Changing an antibody's interface with a RadC-like JAB domain

The target is a RadC-like JAB domain-containing protein from Stakelama: MQPTLRACNDVRMIALAGIVPDPGTLPHFFAPLARARKELAVFAYRNRRGMLIGLRHCHGGLDETILPLRSVVRDALALNAASIMIAHNHPSGMSQPSKADCETTRLIARTLRPIGLWLADHWVVGREDSSSFLALGLL

The starting binder is an antibody Fv with heavy and light variable domains: VH: QVQLVQSGAEVKKPGASVKVSCKASGYTFTDYAIHWVRQAPGQGLEWMGWILPFLGFTNFAQIFQGRVTLTRDTSISTAYMDLNRLKSDDTAVYYCARFYYTESGRRSLFMDVWGAGTTVTVSS VL: DIQMTQSPSSLSASVGDRVTITCQASQDIDSDLNWYQQQPGKAPKLLIYDASTLQTGVPSRFSGSGSGTDFTFTISSLQPEDIGTYYCQQYENGYTFGGGTKLEIK

This is the structural model for those sequences.
């Protein structure tokens, strides 16, 4: 199944100056996703120093929204990003990656790498805790 | 006619808290960051933090960590800044500003629309 | 963090004078610099973004130049309504304002 650009184009990409610290301090930053009633995905664009320089919200989650790789590539090129961070929630509040999450994450990583843009991590944000794909060895 | 309308002046005692509102009109509220900047009497501009209204993501200047909370109500296009444990040197005019990103040409980021400011006076 | 050093801190000039204000960044910020004007009792107003691009509706007597670490703001012929404080602001990394330059009319 090829990626589509559904839901993700509903929300404008917001560019930022690089002020947010390294992703290792991000658990609190992504916390608003834990309270979302719908499945949402967030793409955080990072410069070479790992600082947040842009952010895009996507409705519909990973199962309904094949991540909109065309839009992600466009954003990254416009921002001169070096890497991305993905975060999403499950309406259930569970933080465990699904099989679909793993498949989609691997597709994103493979698609972005040839253009010099790497996937730094993927967080699944739950009500009680969050899971890192990197920490789980799923990248 | 993009416009940011701020709440009225506040007088507070040390140790209290204050909540300043910033109502946006003339644009899609969730499409732009709102920044908060303050200015003490006779002093320069000091960046406090920003909020992304769609989901409420925030970031703050280090000196305000733990004392400032930024929130919003998207149903009424309003951003809020709460500052607690007020001290006399928190006396200032507090501004909200819309942060704009140019999508064509060179990436440019600026505060294109400012509120008129809210004076907060903290006196013992 | 990127620090912005603005000079002079204040100046006084006559109507018709050429006024120059400088801003120096502690590291290379390319052209990621804005200039704001704050008239007495008012909110700041954007005049120039991207170091040299004039915002819509800003008079052509205002200009900006520079890249890297050294930036200049110029008023070619000072007018009475130009009284106020002028601030540079970088956005390469963070949102740092310069200390401001208070401009008075003789």
């Amino acid at each position: 199944m090829q990626p589509t650009l559904r839901a993700c184009n509903d929300v404008r990409m917001i560019a930022l100056a690089g002020i947010v610290p390294d992703p290792g301090t991000l658990p609190h930053f992504f916390a608003p996703l834990a309270r979302a009633r719908k499945e949402l995905a967030v793409f955080a664009y990072r410069n070479r120093r790992g600082m947040l320089i842009g952010l895009r919200h996507c409705h519909g989650g990973l199962d309904e929204t094949i991540l909109p790789l065309r839009s992600v590539v466009r954003d990254a090129l416009a921002l001169n990003a070096a890497s991305i961070m993905i975060a999403h929630n499950h309406p259930s509040g569970m933080s465990q990656p699904s099989k679909a999450d793993c498949e989609t994450t691997r597709l994103i990583a493979r698609t972005l790498r040839p253009i010099g843009l790497w996937l730094a991590d993927h967080w699944v944000v739950g009500r009680e805790d969050s899971s890192s794909f990197l920490a789980l060895g799923l990248l | 006619q993009v416009q940011l309308v701020q709440s009225g002046a506040e007088v507070k005692k040390p140790g209290a808290s204050v909540k300043v509102s910033c109502k946006a009109s003339g644009y899609t509220f969730t499409d732009y960051a709102i920044h908060w900047v303050r200015q003490a009497p006779g002093q320069g501009l000091e960046w406090m933090g920003w909020i992304l209204p769609f989901l409420g993501f925030t970031n703050f200047a280090q000196i305000f960590q733990g004392r400032v909370t930024l929130t919003r109500d998207t149903s009424i296009s309003t951003a809020y800044m709460d500052l607690n444990r007020l001290k006399s040197d928190d006396t200032a005019v507090y501004y909200c500003a819309r942060f704009y990103y140019t999508e064509s040409g060179r990436r440019s980021l600026f505060m294109d629309v400012w509120g008129a400011g809210t004076t907060v006076t903290v006196s013992s | 963090d990127i620090q912005m050093t603005q000079s002079p801190s204040s100046l006084s000039a006559s109507v018709g004078d050429r006024v120059t204000i400088t801003c120096q960044a502690s590291q290379d910020i390319d052209s990621d610099l804005n200039w704001y004007q704050q008239q007495p009792g008012k909110a700041p107003k954007l005049l120039i973004y991207d170091a040299s691009t004039l915002q819509t509706g800003v008079p052509s007597r205002f200009s900006g130049s520079g890249s890297g670490t050294d930036f200049t703001f110029t008023i070619s012929s000072l007018q009475p309504e130009d009284i106020g404080t002028y601030y540079c602001q970088q956005y390469e990394n963070g949102y740092t304002f310069g200390g401001g330059t208070k401009l008075e009319i003789k």

The site centers on a largely hydrophobic target loop running from V11 to V20. Beside it lie helix residues, including F29 and P32, and strands bearing L55, H57 and H59. Heavy CDR-H2 covers the helix and strands, while heavy CDR-H3 and light CDR-L3 meet the loop. Numbering is sequential along each chain, and binder residues are marked heavy or light. All structures and binding outcomes here are computed predictions, with no affinity measurements behind them.

The first step is heavy F54Y + heavy F57W + light Y95S. Heavy F54 rests against target V11, H57 and H59, and heavy F57 against target F29, F30, P32, V42, L55 and H57. Light Y95 touches target A17 and I19 and hydrogen-bonds to the A17 backbone. The combination is predicted to diminish binding sharply, and the starting design remains the current lead. No reliable pose emerges. Crowding by the indole or loss of the light-chain hydrogen bond could be responsible.

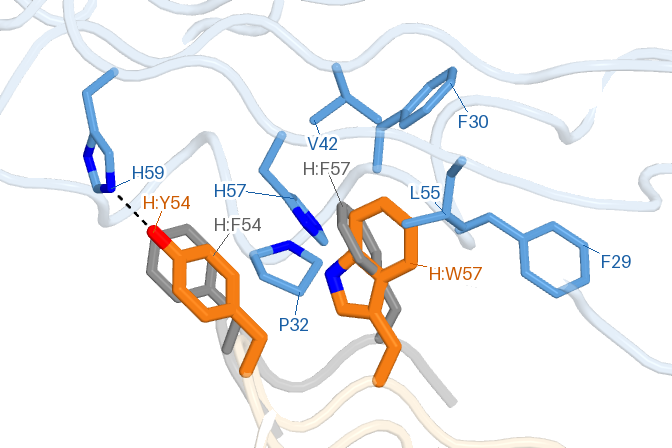
Heavy F57W and heavy F54Y near target F29, P32, H57 and H59, with old side chains gray, new ones orange and target residues blue. Here and below, any dashes link polar atoms that lie close in one sampled model; a bond that most other predictions lack is treated as absent in the text.

Next comes heavy D31N + heavy F54L + heavy T58S. Heavy D31 lies against target R12, heavy F54 meets the two target histidines, and heavy T58 grazes target F29. This variant is far less likely to bind, by the model, and is dropped. Its placement is uncertain, so the loss of a negative charge near the arginine is only one possible cause.

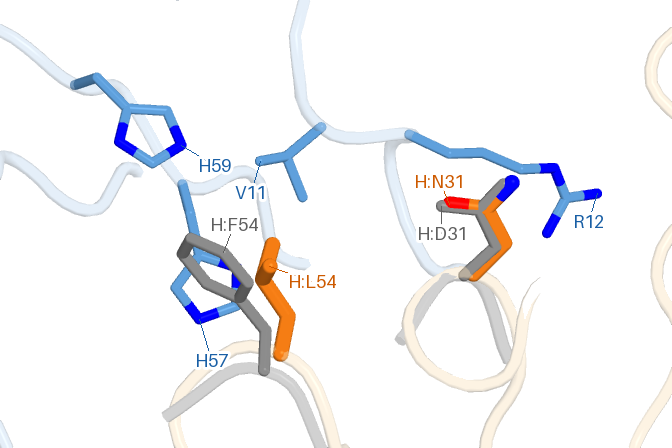
Heavy F54L and heavy D31N laid onto the earlier pose, beside target V11, R12, H57 and H59.

Heavy F54M + heavy E103R replaces the same ring, along with a glutamate that forms a salt bridge to target R12. The pair is expected to reduce affinity greatly and is set aside. The model cannot place it with confidence. Two facing arginines may repel, although the methionine could also contribute.

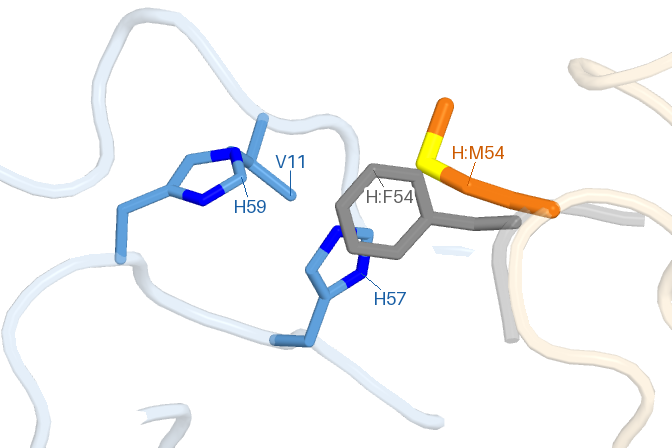
Heavy F54M with target V11, H57 and H59.

In heavy E103D + heavy L109D, the salt-bridging glutamate is shortened, and an acid replaces the leucine lying along target A15, L16 and A17. These changes are predicted to be very harmful, and neither is kept. Again there is no dependable pose. Aspartate may fall short of target R12, and a charge against nonpolar residues would pay for shedding its water.

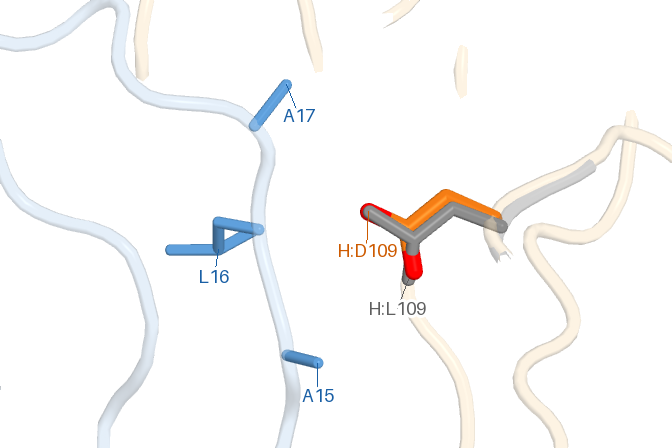
Heavy L109D laid onto the earlier pose, next to target A15, L16 and A17.

The following step, heavy D31V + heavy Y101F, alters the aspartate beside target R12 and a tyrosine touching target M13, A15 and L79. It is expected to reduce affinity, so the starting design stays. The valine only brushes target I14, and the phenylalanine sits on target I14 and A15. Hydrogen bonds to the loop backbone and a salt bridge from light E92 to target R49 appear elsewhere. These gains apparently fail to offset the removal of two polar groups.

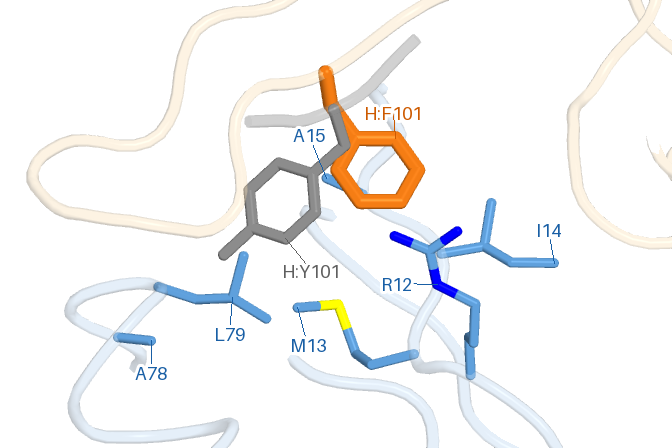
Heavy Y101F among target R12, M13, I14, A15, A78 and L79.

Heavy Y32P + heavy F57Y changes a tyrosine in faint contact with target R12 and I14, and the ring seated between the target's helix and strands. The model rates this design much less likely to bind, and it is discarded. Without a trustworthy pose the cause is open: proline may distort CDR-H1, or the added hydroxyl may suit its nonpolar surroundings poorly.

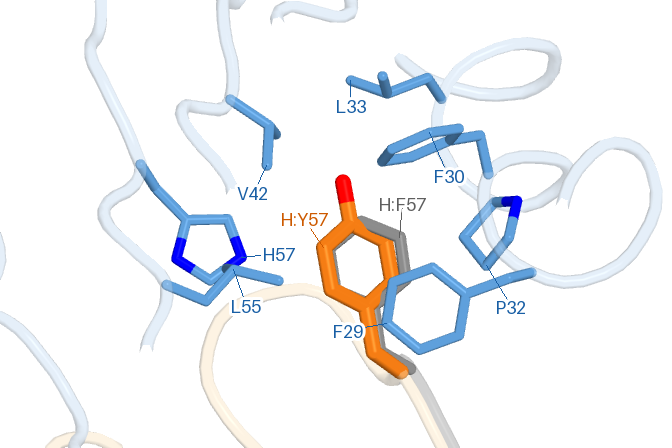
Heavy F57Y laid onto the earlier pose, among target F29, F30, P32, V42, L55 and H57.

Heavy F54E + heavy L55I + light N93Q follows. Heavy F54 touches target V11, H57 and H59, heavy L55 touches target L40 and H57, and light N93 skims target G18, I19 and R49. The set is predicted to boost binding and becomes the current lead. The glutamate retains contact with target H57, the isoleucine adds target P32 and L33, and the glutamine reaches target M51. Heavy Y101 also gains a hydrogen bond to the target M13 backbone. Histidines can accommodate a polar partner, which may explain why a ring proves unnecessary at heavy 54, but the three changes share the credit.

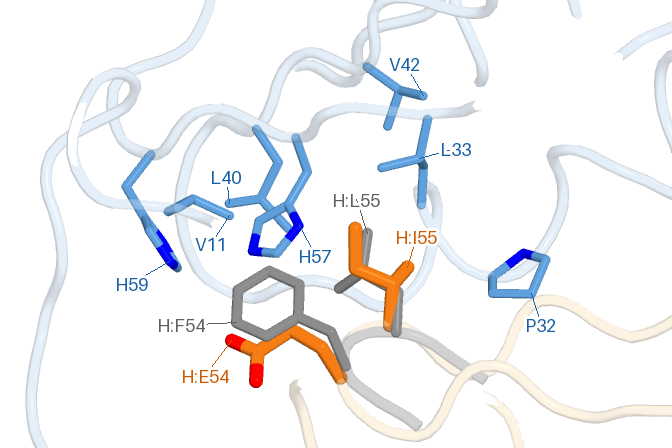
Heavy L55I and heavy F54E near target P32, L33, L40, H57 and H59.

On this background, heavy L109Y + light Y95W enlarges two residues along the loop. The leucine touches target A15 and L16, and the tyrosine hydrogen-bonds to the target A17 backbone. A steep fall in affinity is expected, and the current lead stands. No convincing complex forms in the model, perhaps because the rings lack room or because tryptophan cannot reproduce the hydrogen bond.

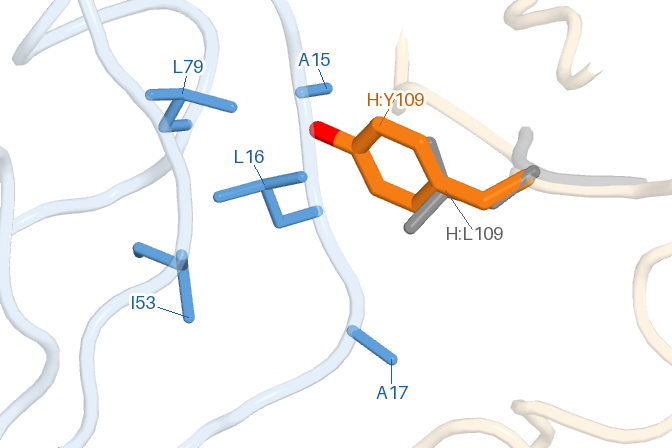
Heavy L109Y laid onto the earlier pose, with target A15, L16, A17, I53 and L79.

Heavy I55L + light Q93E revisits the isoleucine on target P32, L33, L40 and H57, and the glutamine on target M51. The pair is predicted to be harmless but offers no gain, so it is not adopted. Leucine keeps only target L40 and H57, while glutamate holds target M51 and adds a salt bridge to target R49. The loss and gain may cancel, or both may matter little.

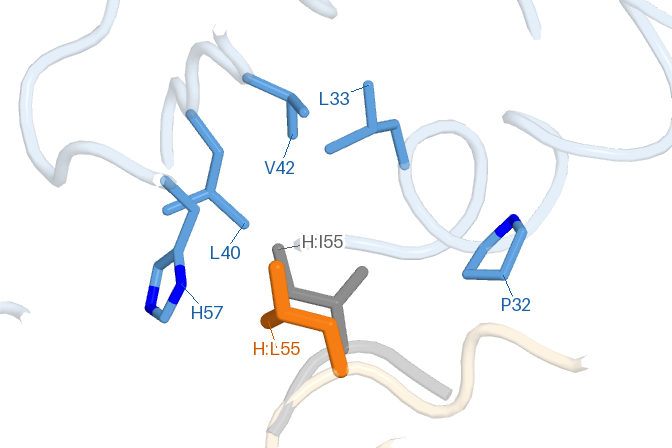
Heavy I55L beside target P32, L33, L40, V42 and H57.

The next step is heavy L52F + heavy Y101M + light Q93N. Heavy L52 touches target I14, light Q93 touches target M51, and heavy Y101 lies along target R12 to A15, bonding to the M13 backbone. Binding is predicted to diminish, and the changes are left behind. The phenylalanine adds target H57, but nearby heavy I55 loses target P32 and L40. Methionine bonds to target R12 through its backbone and gives up the M13 bond. Asparagine keeps target M51, while light E92 loses a backbone bond to target G18. These losses plausibly outweigh the new contacts.

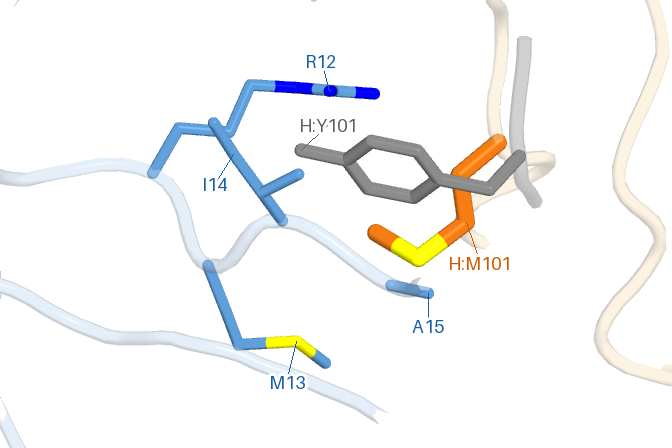
Heavy Y101M alongside target R12, M13, I14 and A15.

Heavy W50Q + light G94N replaces a tryptophan resting on target L16, I19 and F29, and a glycine whose backbone pairs with target G18. The result is more likely to bind, by the model, and takes over as the current lead. Glutamine makes only glancing contact with target L16 and I19, and asparagine preserves the backbone bond. Heavy R107 gains target I53, while heavy I55 loses target P32, L33 and L40. The contacts do not readily explain the improvement.

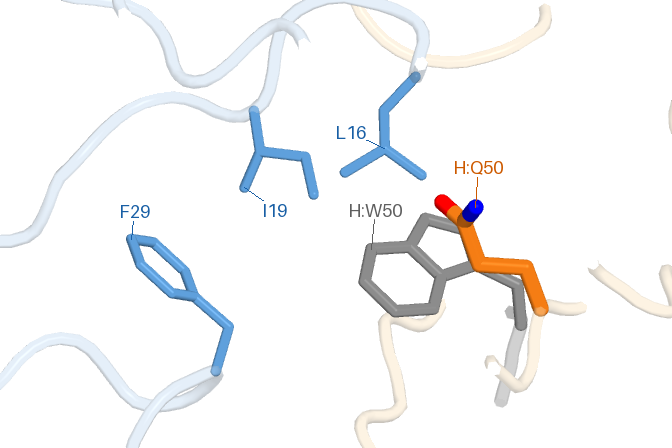
Heavy W50Q with target L16, I19 and F29.

With heavy Y101N + heavy R107K, both changes fall in CDR-H3. The tyrosine now touches target M13 and A15, and the arginine lies against target I53 and L79 and bonds to the L16 backbone. This pair is expected to enhance affinity and becomes the current lead. Asparagine hydrogen-bonds to the backbone of target M13 and A15, touches target I14 and A15, and uses its own backbone to bond to target R12. Lysine has no lasting target contact. A short amide, both donor and acceptor, suits an exposed backbone and probably explains the gain, although it is not tested alone.

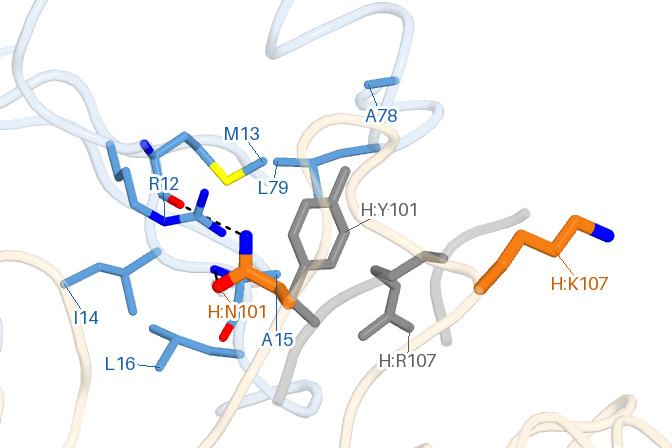
Heavy Y101N and heavy R107K near target R12 to L16, A78 and L79.

Heavy D31R + heavy N101Y + light E92Y then alters the aspartate against target R12, the asparagine bonded to the loop, and a glutamate whose backbone pairs with target G18. Together they are predicted to be very harmful, and the current lead is retained. The antibody shifts: heavy R31 grazes target P114, heavy Y101 meets target R113 and P114, and light Y92 brushes target R48 and N80. Heavy Y32 also loses target R12. The grip on the loop appears to be undone.

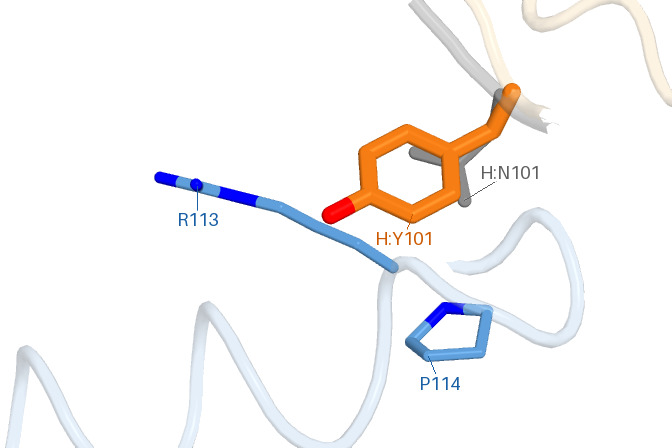
Heavy N101Y with target R113 and P114, the old binder laid onto the new pose.

Heavy D31R + light E92Y changes the same neighbors of target R12 and G18 while leaving heavy N101 in place. This design, too, is far less likely to bind, by the model, and is dropped. The pose moves again, leaving heavy R31 near target P114 and light Y92 against target N80, while heavy N101 loses target M13 and I14. These two changes therefore suffice for a large predicted loss. Repulsion from target R12 is a reasonable suspect, but the tyrosine cannot be excluded.

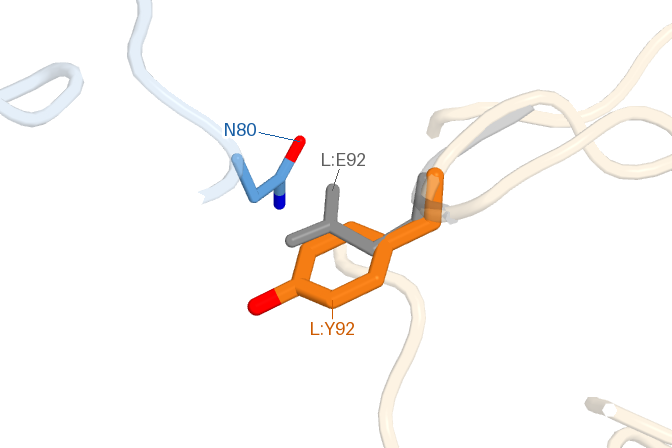
Light E92Y with target N80, the old binder laid onto the new pose.

The best design overall carries heavy W50Q + F54E + L55I + Y101N + R107K and light N93Q + G94N: VH: QVQLVQSGAEVKKPGASVKVSCKASGYTFTDYAIHWVRQAPGQGLEWMGQILPEIGFTNFAQIFQGRVTLTRDTSISTAYMDLNRLKSDDTAVYYCARFYNTESGRKSLFMDVWGAGTTVTVSS VL: DIQMTQSPSSLSASVGDRVTITCQASQDIDSDLNWYQQQPGKAPKLLIYDASTLQTGVPSRFSGSGSGTDFTFTISSLQPEDIGTYYCQQYEQNYTFGGGTKLEIK

It is predicted to bind far better than the starting design, and its interface is modelled with confidence.

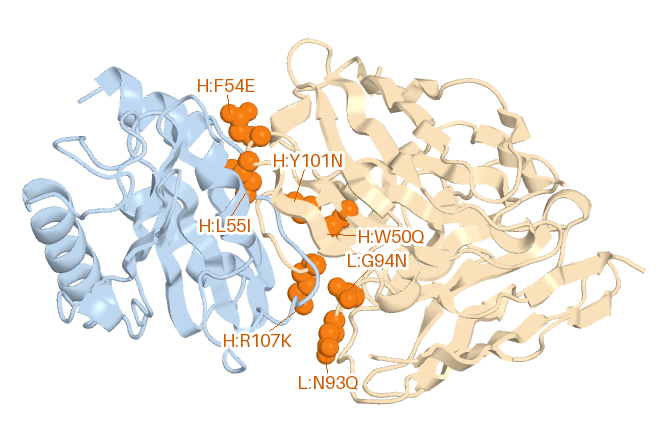
The final complex, with the target pale blue, the binder pale orange and the changed side chains as orange spheres.

For this target, the predictions favor a binder that hydrogen-bonds along the loop backbone. A short amide at heavy 101 engages target M13 and A15, the light Y95 side chain reaches target A17, and the backbones of light E92 and N94 pair with target G18. Heavy D31 and Y32 flank target R12, and heavy E54 offers an acceptor to target H59. Nonpolar cover comes from heavy L52 on target I14, L16 and L55, heavy F57 on target I19, H28 and F29, and heavy L109 on target A15. Light Q93 lies against target V20 and M51. Heavy 55 appears to accept either isoleucine or leucine, and heavy 50 needs no large ring.

The predictions disfavor positive charge near target R12, an acid at heavy 109, proline at heavy 32, and larger side chains at heavy 52, 57 and 109 or light 92 and 95. Each of these cautions comes from combined changes, so none is established for a single residue.